Designing an antibody Fv against a TonB-dependent receptor from Cytophagales

The target was a TonB-dependent receptor from Cytophagales, possibly a single domain of it: MKKQFLFTLFFAFFFAAMSQIQAQSRTVSGTVKDYEGKALQGITVQIKGTTMGAGTNANGGFKMKAGIGVLLVFSKKGFITEEVAIGNKTQIDVTMYPDTRKGKRKRKKAMKKKK

The starting design, with heavy (H:) and light (L:) chains each numbered sequentially, was: VH: EVQLQQSGPELVQPGASVKISCKTSGYDFELYWTHWVKQSHGKSLEWIGGIFPMSDKISYKQSFKDKATLTVDKSSSTAYMELNSLTSEDSAVYYCATQGFDYWGQGTLVTVSA VL: DILLTQSPAILSVSPGERVSFSCRASQSVGYGLHWFQQRINGSPRLLIEYASSSASGIPSRFSGSGSGTDFTLTINSVESEDIADYYCQQFGREPPTFGSGTKLEIK

Predicted starting complex, target first:
């Protein structure tokens, strides 16, 4: 009886702890660069469907609070918008491509390699 | 230390306009949204809109699109909200808040006299 | 726009009691829900972000739970300084919206 109750309490605490480990809000950070490795300043990083987001600094870095499993939308005029599902990651690094013929070709080639 | 300091209370006539300031410090103002929220007479809070200085993006709640105008001065890290064509229904406390709603200004009371 | 229904409108409890605040959304907002405290003449103070994460500097007696449409804020052992109005806010769908609030009174 006592061992069964302690196991049940431990199991319930473990599930609660698992929920806290996958906390709904985390600090998410990362770097945004172009396909040549140049840091991209002024990229908008936004949780899809909200006004919750941040911009990239001179080093292409961003930092923001985001929930587990959100989609982050990376955008700037002149670049192809990128959507990234973050899962439970806290470090998100993104390559962005100019919205040009050359940029589109480079992006298409990069996406093939991932397959 | 993050701070949002709002301009002082306004007593105005119906039909007038008012411009409320929100001076920020302690964080990189250009990299984050600033939100504006209305609170009518100690009751519900209502999101008005938000502005993102780096990209000049502005989002308004539909009911405020013709009432409020959001701007920023990046050099002074200050956000502004102008309310036009004021009526008694616009009498409220107005707040600015940071991107995550984790820091708020002290509020600006706007009273529209009859 | 997503309607947030808070219940009850008023909670009256003694110091040391456990209290729970309810917030129900008219549509799923996932985990996109914040809880705020507002003391008389004060600005809103973020307590819980993303349904269950404590904001910086918030006492451990405050906790949040829920997802989707049903959310709960709990104060494990109420203190006299907790006299305030409590609001939920969703940001899972534009525009962000707030509940009508629950007033906490201490007997």
């Amino acid at each position: 009886m006592k061992k069964q109750f302690l196991f049940t309490l431990f199991f319930a605490f473990f599930f609660a702890a698992m929920s806290q480990i996958q906390a709904q809000s985390r600090t998410v950070s990362g770097t945004v660069k172009d396909y040549e490795g140049k840091a991209l300043q002024g990229i908008t990083v936004q949780i899809k469907g909200t006004t919750m987001g941040a911009g990239t600094n001179a080093n292409g870095g961003f930092k923001m609070k985001a929930g587990i499993g959100v989609l982050l939308v990376f955008s700037k005029k002149g670049f192809i918008t990128e959507e990234v599902a973050i899962g439970n990651k806290t470090q998100i690094d993104v390559t962005m491509y100019p919205d040009t013929r050359k940029g589109k070709r480079k992006r298409k080639k990069a996406m093939k390699k991932k397959k | 230390e993050v701070q949002l300091q709002q301009s002082g209370p306004e007593l105005v006539q119906p039909g007038a306009s008012v411009k409320i300031s929100c001076k920020t410090s302690g964080y990189d103002f250009e990299l984050y949204w600033t939100h504006w929220v209305k609170q009518s007479h100690g009751k519900s809070l209502e999101w008005i809109g938000g502005i993102f200085p780096m990209s000049d993006k502005i989002s308004y709640k539909q009911s405020f699109k013709d009432k409020a105008t959001l701007t920023v001065d990046k050099s002074s890290s200050t956000a502004y909200m102008e309310l036009n064509s004021l009526t008694s229904e616009d009498s409220a406390v107005y707040y600015c808040a940071t991107q995550g709603f984790d820091y708020w200004g002290q509020g600006t009371l706007v009273t529209v006299s009859a | 726009d997503i309607l947030l229904t808070q219940s009850p409108a008023i909670l009256s409890v003694s110091p040391g009691e456990r209290v729970s605040f309810s917030c129900r959304a008219s549509q799923s907002v996932g985990y996109g829900l914040h809880w705020f405290q507002q003391r008389i003449n004060g600005s809103p103070r973020l307590l819980i972000e993303y349904a269950s994460s404590s904001a910086s500097g918030i006492p451990s007696r405050f906790s949040g739970s829920g997802s989707g449409t049903d959310f709960t804020l709990t104060i494990n052992s109420v203190e006299s300084e907790d006299i305030a109005d409590y609001y939920c806010q969703q940001f899972g769908r534009e525009p962000p919206t707030f509940g009508s609030g629950t007033k906490l009174e201490i007997k």

All structures and effects on binding described here were predicted, not measured.

Trial 1 made the edits H:Y32V + L:S52P, and predicted binding was far weaker. In CDR-H1, H:Y32 had rested against target A54 and hydrogen bonded to the backbone of target K63, while L:S52 in CDR-L2 had only grazed target Q24. The variant could not be placed reliably on the target. Valine lacks the reach and hydroxyl of tyrosine, and proline restricts the backbone, so either edit could have been responsible.

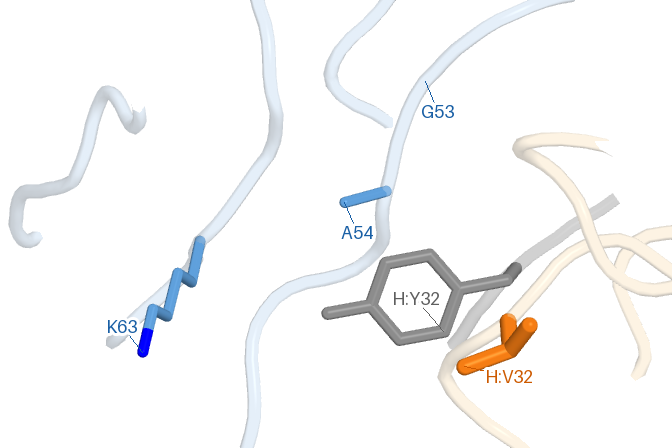
H:Y32V is shown near target G53, A54 and K63, with the old side chain gray, the new one orange and target residues blue. Each close-up shows one of several predicted models, with close polar atoms joined by dashes; the text goes by what most predictions agree on, which may be fewer bonds.

Trial 2, H:L31Q + L:E94R, ranked worse than the starting design. In CDR-H1, H:Q31 kept the main-chain hydrogen bond to target G55, added bonds to the G55 and G61 backbones, and packed against N57 instead of G55. In CDR-L3, L:R94 exchanged a main-chain bond with target G49 for bonds to Q46 and the T50 backbone. Meanwhile, H:W33 lost its hold on target T51 and G53, which may have outweighed the new polar contacts.

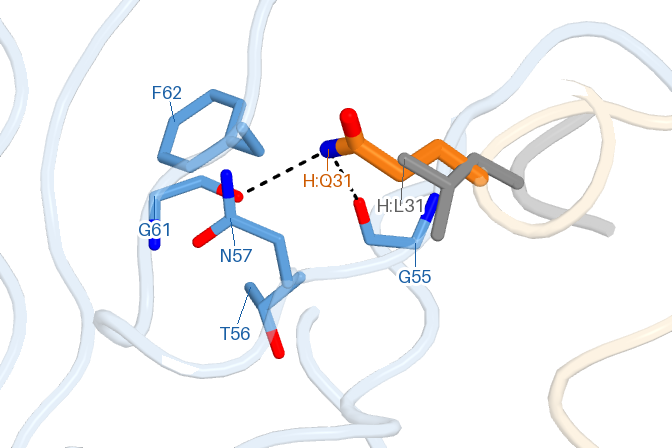
H:L31Q is shown with target G55, T56, N57 and G61.

Trial 3 introduced H:S55N in CDR-H2 and left predicted binding essentially unchanged. The serine had only brushed target T44. The longer asparagine hydrogen bonded to it, and neighboring H:M54 gained packing against target I43 and T44. An exposed hydrogen bond often yields little because it replaces bonds to water, which may explain why the edit was not kept.

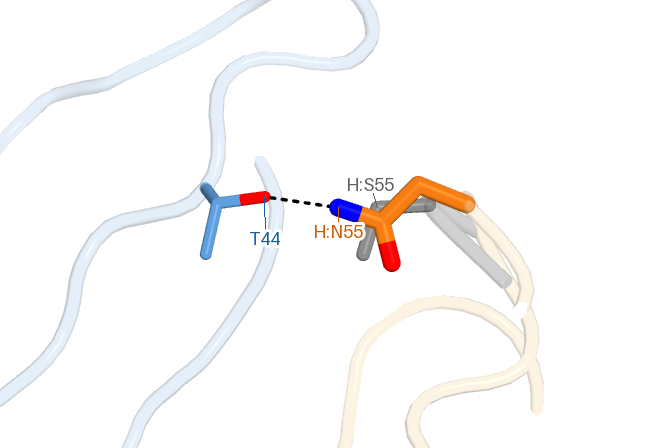
H:S55N is shown beside target T44.

In trial 4, H:Y32R + L:R93H was predicted to impair binding severely. No dependable model of the complex emerged. L:R93 in CDR-L3 had lain at the margin, scarcely reaching target G49, whereas H:Y32 had engaged both A54 and K63. Replacing that ring with a flexible, charged chain was the likelier cause, although the edits were not separated.

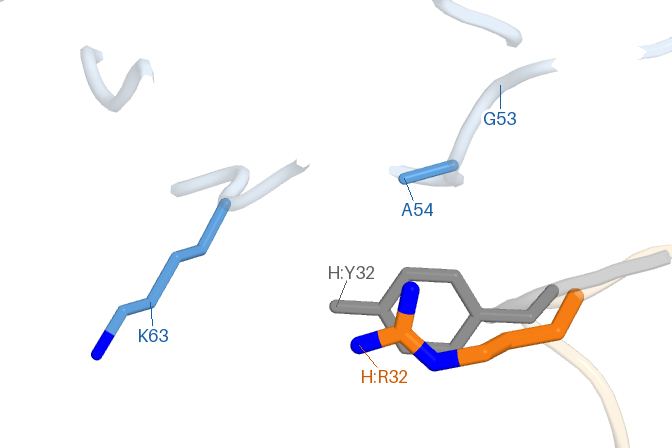
H:Y32R is shown with target G53, A54 and K63.

Trial 5 combined H:L31Q + L:Y31K and ranked far worse. The glutamine again bonded to the backbones of target G55 and G61 and traded packing on G55 for N57. Neither tyrosine nor lysine at L:31, in CDR-L1, made a lasting target contact, but L:Y50 in CDR-L2 lost its packing on target S25 and gained some on K65. These shifts did not readily explain so large a decline.

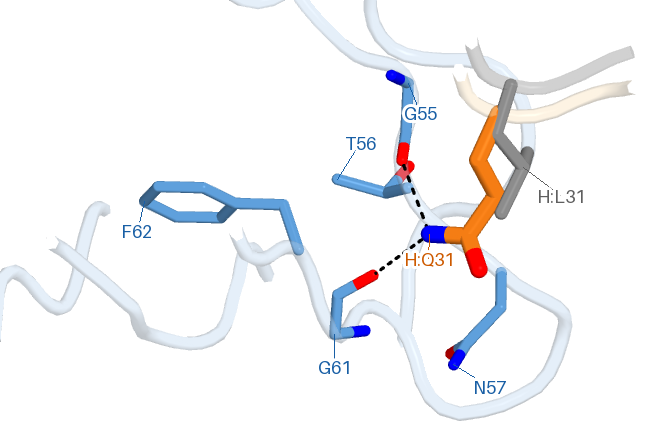
H:L31Q is shown near target G55, N57, G61 and F62.

With L:E94V in trial 6, predicted binding stayed about the same. The glutamate had shared a main-chain hydrogen bond with target G49 and lain against T51, while the valine packed against T50 instead. This target loop apparently accepted either arrangement, suggesting that a negative charge was not needed here. The glutamate was retained.

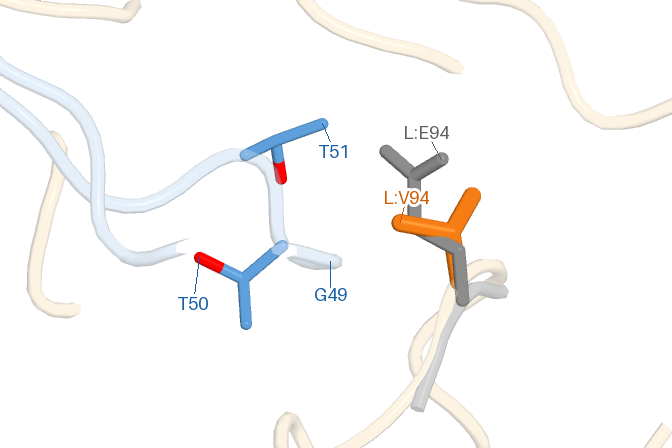
L:E94V is shown beside target G49, T50 and T51.

Trial 7 tested H:L31H alone, and it was predicted to weaken binding. Histidine preserved both the main-chain bond and the packing with target G55, and it also reached N57, so lost contacts did not account for the result. Together with the glutamine variants, it suggested that this position beside the target strand preferred a nonpolar side chain.

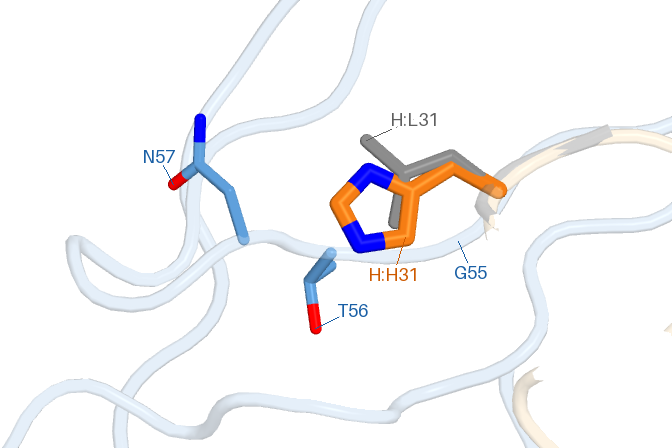
H:L31H is shown with target G55, T56 and N57.

Trial 8, H:Y32F + L:F91I, ranked about level with the starting design and was not adopted. Phenylalanine maintained the packing on target A54 but, having no hydroxyl, gave up the bond to the K63 backbone. In CDR-L3, isoleucine packed against target M52 as phenylalanine had. The ring at H:32 therefore seemed more important than its hydrogen bond, and M52 seemed to tolerate an aliphatic partner.

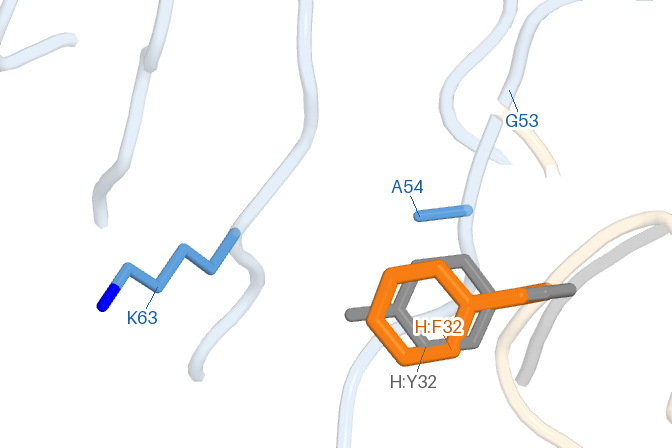
H:Y32F is shown near target G53, A54 and K63.

In trial 9, H:S55A was predicted to improve binding. Like serine, alanine made only glancing contact with target T44, but H:Q99 in CDR-H3 gained a hydrogen bond to the G53 backbone. Removing the hydroxyl may have reduced the cost of shedding water or subtly adjusted the loop, though the local contacts did not show why it helped. This variant became the best design so far.

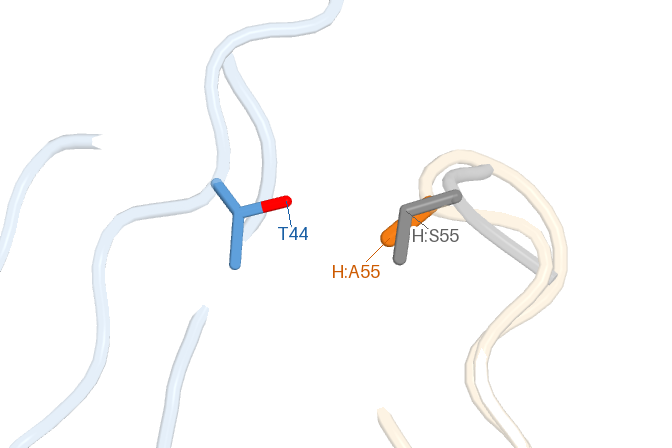
H:S55A is shown beside target T44.

Trial 10 added H:M54V + L:Y31F to that design, with no appreciable change in predicted binding. The shorter valine in CDR-H2 still met target G42 but no longer G55, and L:F31 lost the contact that tyrosine now made with target Q24. H:L31 gained packing on N57 and H:F52 on G53, while H:Q99 lost its bond to G53. Gains and losses may have balanced, and neither edit was kept.

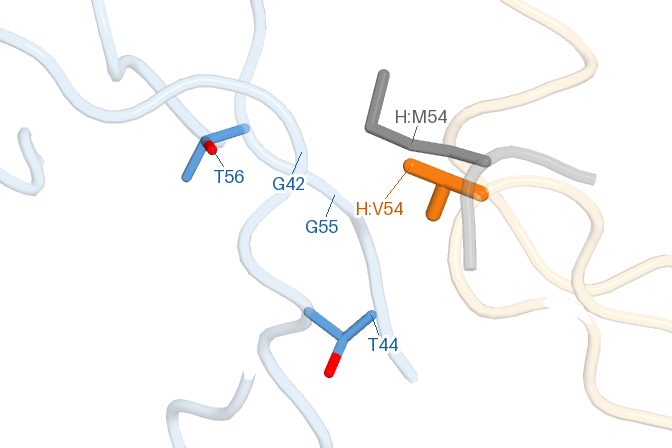
H:M54V is shown with target G42, T44, G55 and T56.

Trial 11, H:F52L + L:Y31R, ranked far below the best design so far. In CDR-H2, H:F52 had covered target T44, A54 and G55, and L:Y31 had leaned on Q24. After the edits, the binding position was too uncertain to assign contacts. Leucine may have been too small to cover the strands, or arginine may have been unwelcome near this lysine-rich target.

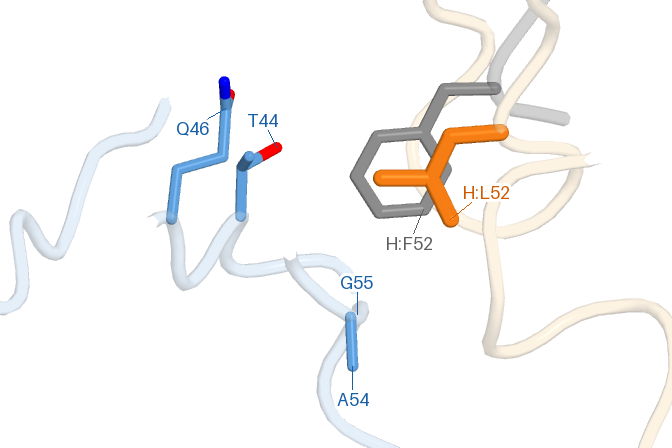
H:F52L is shown with target T44, Q46, A54 and G55.

Trial 12 paired H:Y32L + L:P96N, and predicted binding was much weaker. Leucine still touched target A54 but could not bond to the K63 backbone. At L:96 in CDR-L3, both proline and asparagine only skimmed target T51. H:Q99 also lost its bond to G53, and L:E94 its packing on T51. Since phenylalanine at H:32 had been tolerated without the K63 bond, losing the ring or the loop-stiffening proline was a more plausible cause.

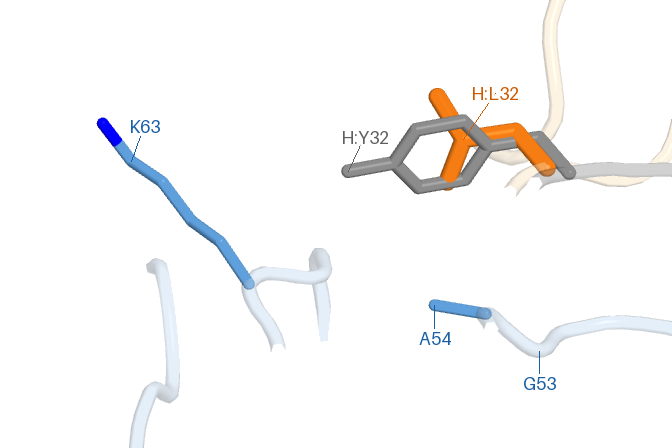
H:Y32L is shown near target G53, A54 and K63.

The single edit L:Y31S in trial 13 made little difference to the ranking. Serine did not sustain the tyrosine's contact with target Q24, which suggested that this contact contributed little. The tolerance did not necessarily extend to positive charges, since the lysine and arginine variants had both ranked far worse, though each carried another edit. The tyrosine stayed.

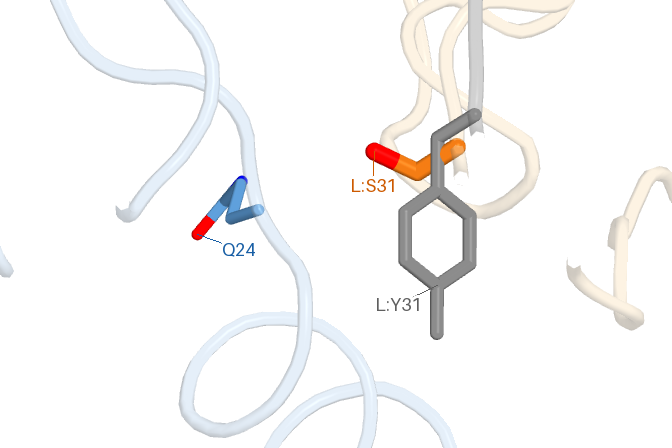
L:Y31S is shown beside target Q24.

Trial 14 made H:Y32M on its own, which was predicted to impair binding. Methionine made only slight contact with target G53, A54 and K63, in place of the tyrosine's packing and hydrogen bond. H:L31 and H:M54 gained packing, but H:Q99 lost its bond to G53, and L:Y31 and L:Y50 lost contact with Q24. This isolated edit supported the inference that a flexible hydrophobic chain could not stand in for a flat ring.

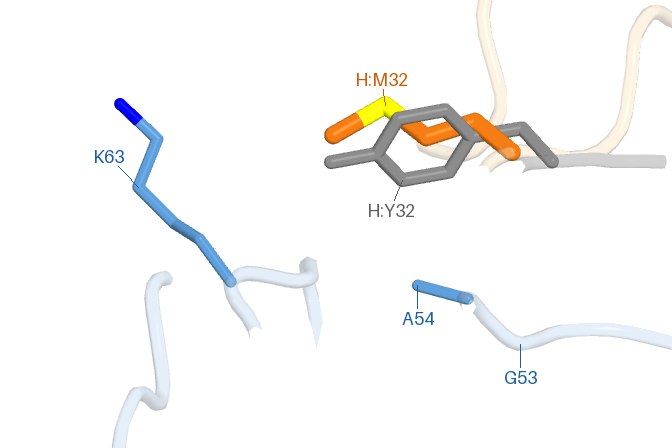
H:Y32M is shown with target G53, A54 and K63.

In trial 15, H:M54V + H:Q99L was predicted to strengthen binding. Valine again kept target G42 and released G55, while H:L99 lost the glutamine's bond to G53 and made no persistent target contact. H:L31 reached N57, L:Y31 moved from Q24 to A23, L:Y50 left Q24, and L:S52 bonded to the A23 backbone. The neutral result of trial 10 hinted that H:Q99L mattered, perhaps by reshaping CDR-H3, but it was never tested alone. Both edits joined H:S55A in the best design so far.

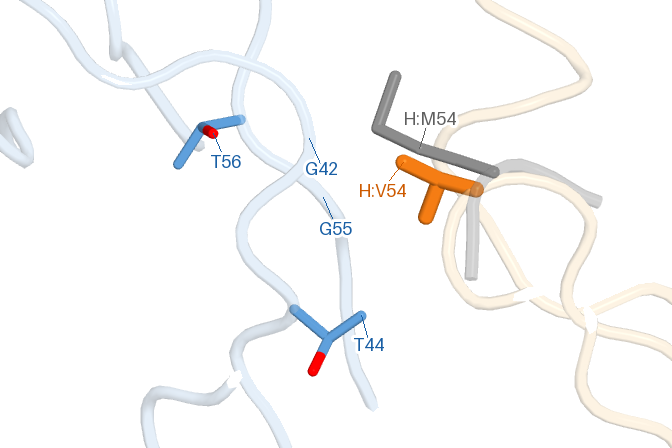
H:M54V is shown near target G42, T44, G55 and T56.

Trial 16, H:F52W + H:F101Y, ranked better than that design. Tryptophan preserved the packing on target T44, G53 and A54 and extended it to V45 and Q46, although H:W33 lost a hydrogen bond it had been making to Q46. In CDR-H3, H:Y101 lay against target M52 just as phenylalanine had. Broader coverage of the strands by the indole ring was a reasonable explanation, but the edits were only tested together. Both were carried forward.

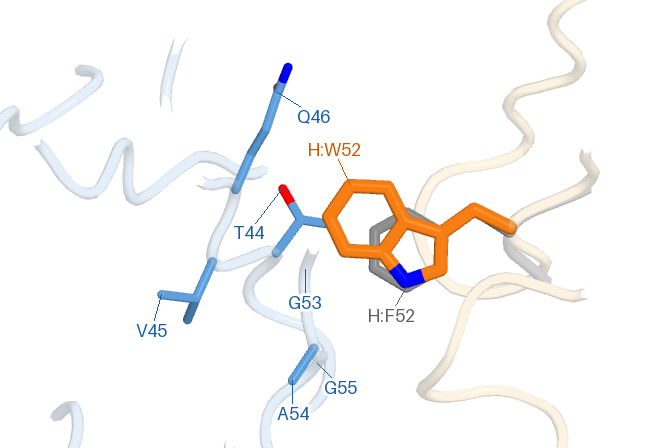
H:F52W is shown with target T44, V45, Q46, G53 and A54.

Trial 17 applied H:Y32L + L:S52V, and predicted binding fell sharply. Leucine again kept contact with target A54 without the K63 bond, and L:V52 remained at the fringe of Q24, as serine had been. H:W33 gained a bond to the T51 backbone and H:L99 packed against M52 and G53, while H:Y101 lost M52. The result matched the other nonaromatic replacements at H:32, though a contribution from L:S52V could not be excluded.

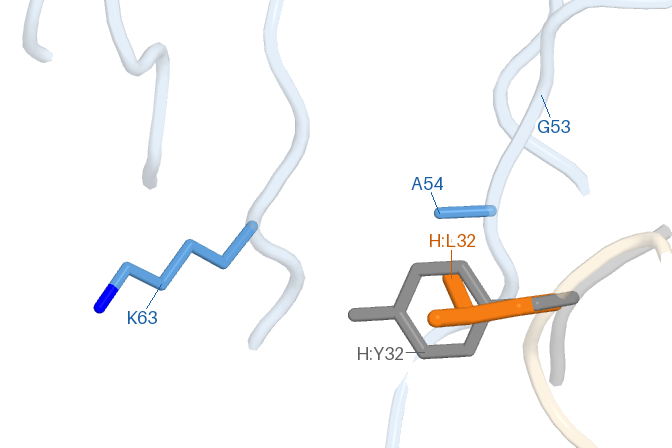
H:Y32L is shown beside target G53, A54 and K63.

The best design overall came from trial 16. It carried H:F52W + H:M54V + H:S55A + H:Q99L + H:F101Y, ranked far better than the starting design, and had a confidently predicted interface.

Its sequence was: VH: EVQLQQSGPELVQPGASVKISCKTSGYDFELYWTHWVKQSHGKSLEWIGGIWPVADKISYKQSFKDKATLTVDKSSSTAYMELNSLTSEDSAVYYCATLGYDYWGQGTLVTVSA VL: DILLTQSPAILSVSPGERVSFSCRASQSVGYGLHWFQQRINGSPRLLIEYASSSASGIPSRFSGSGSGTDFTLTINSVESEDIADYYCQQFGREPPTFGSGTKLEIK

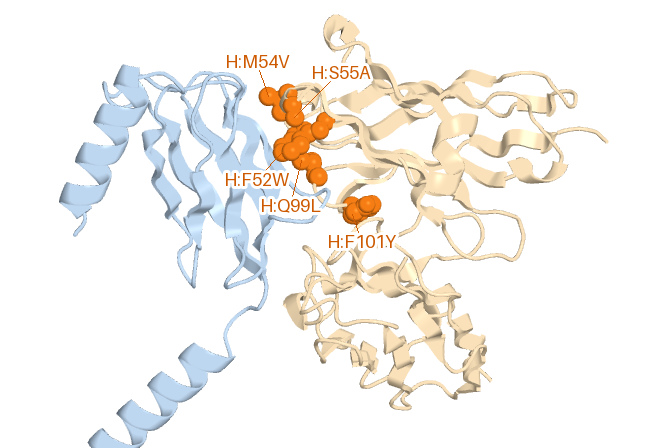
The final complex is shown with the target in pale blue, the binder in pale orange and the side chains that differ from the start as orange spheres.

The predictions favored aromatic rings laid over the target's small strand residues, with H:Y32 on A54 and H:W52 spanning T44 to Q46, G53 and A54. Nonpolar H:L31 was preferred along G55 to N57, where its main chain bonded to G55, and compact H:V54 and H:A55 suited G42 and T44. H:L99 belonged to the favored combination despite lacking a steady contact.

Target T51 was surrounded by H:W33, H:H35 and framework H:W47, while M52 met H:W33 and H:Y101. On the light chain, framework L:E49 formed a salt bridge with target K65 and a hydrogen bond with S25, L:Y50 covered Q24, S25, A66 and G67, and L:S53 bonded to the Q24 and S25 backbones. Apart from H:Y101, these residues were never edited, so their importance rested on the modeled contacts alone.

The predictions argued most consistently against removing the ring at H:32 or placing a polar side chain at H:31. Paired edits also suggested avoiding leucine at H:52 and positive charge at L:31. Edits that added hydrogen bonds through the new side chain did not improve the ranking, so the favored approach was to preserve the aromatic core and broaden its coverage of the target strands.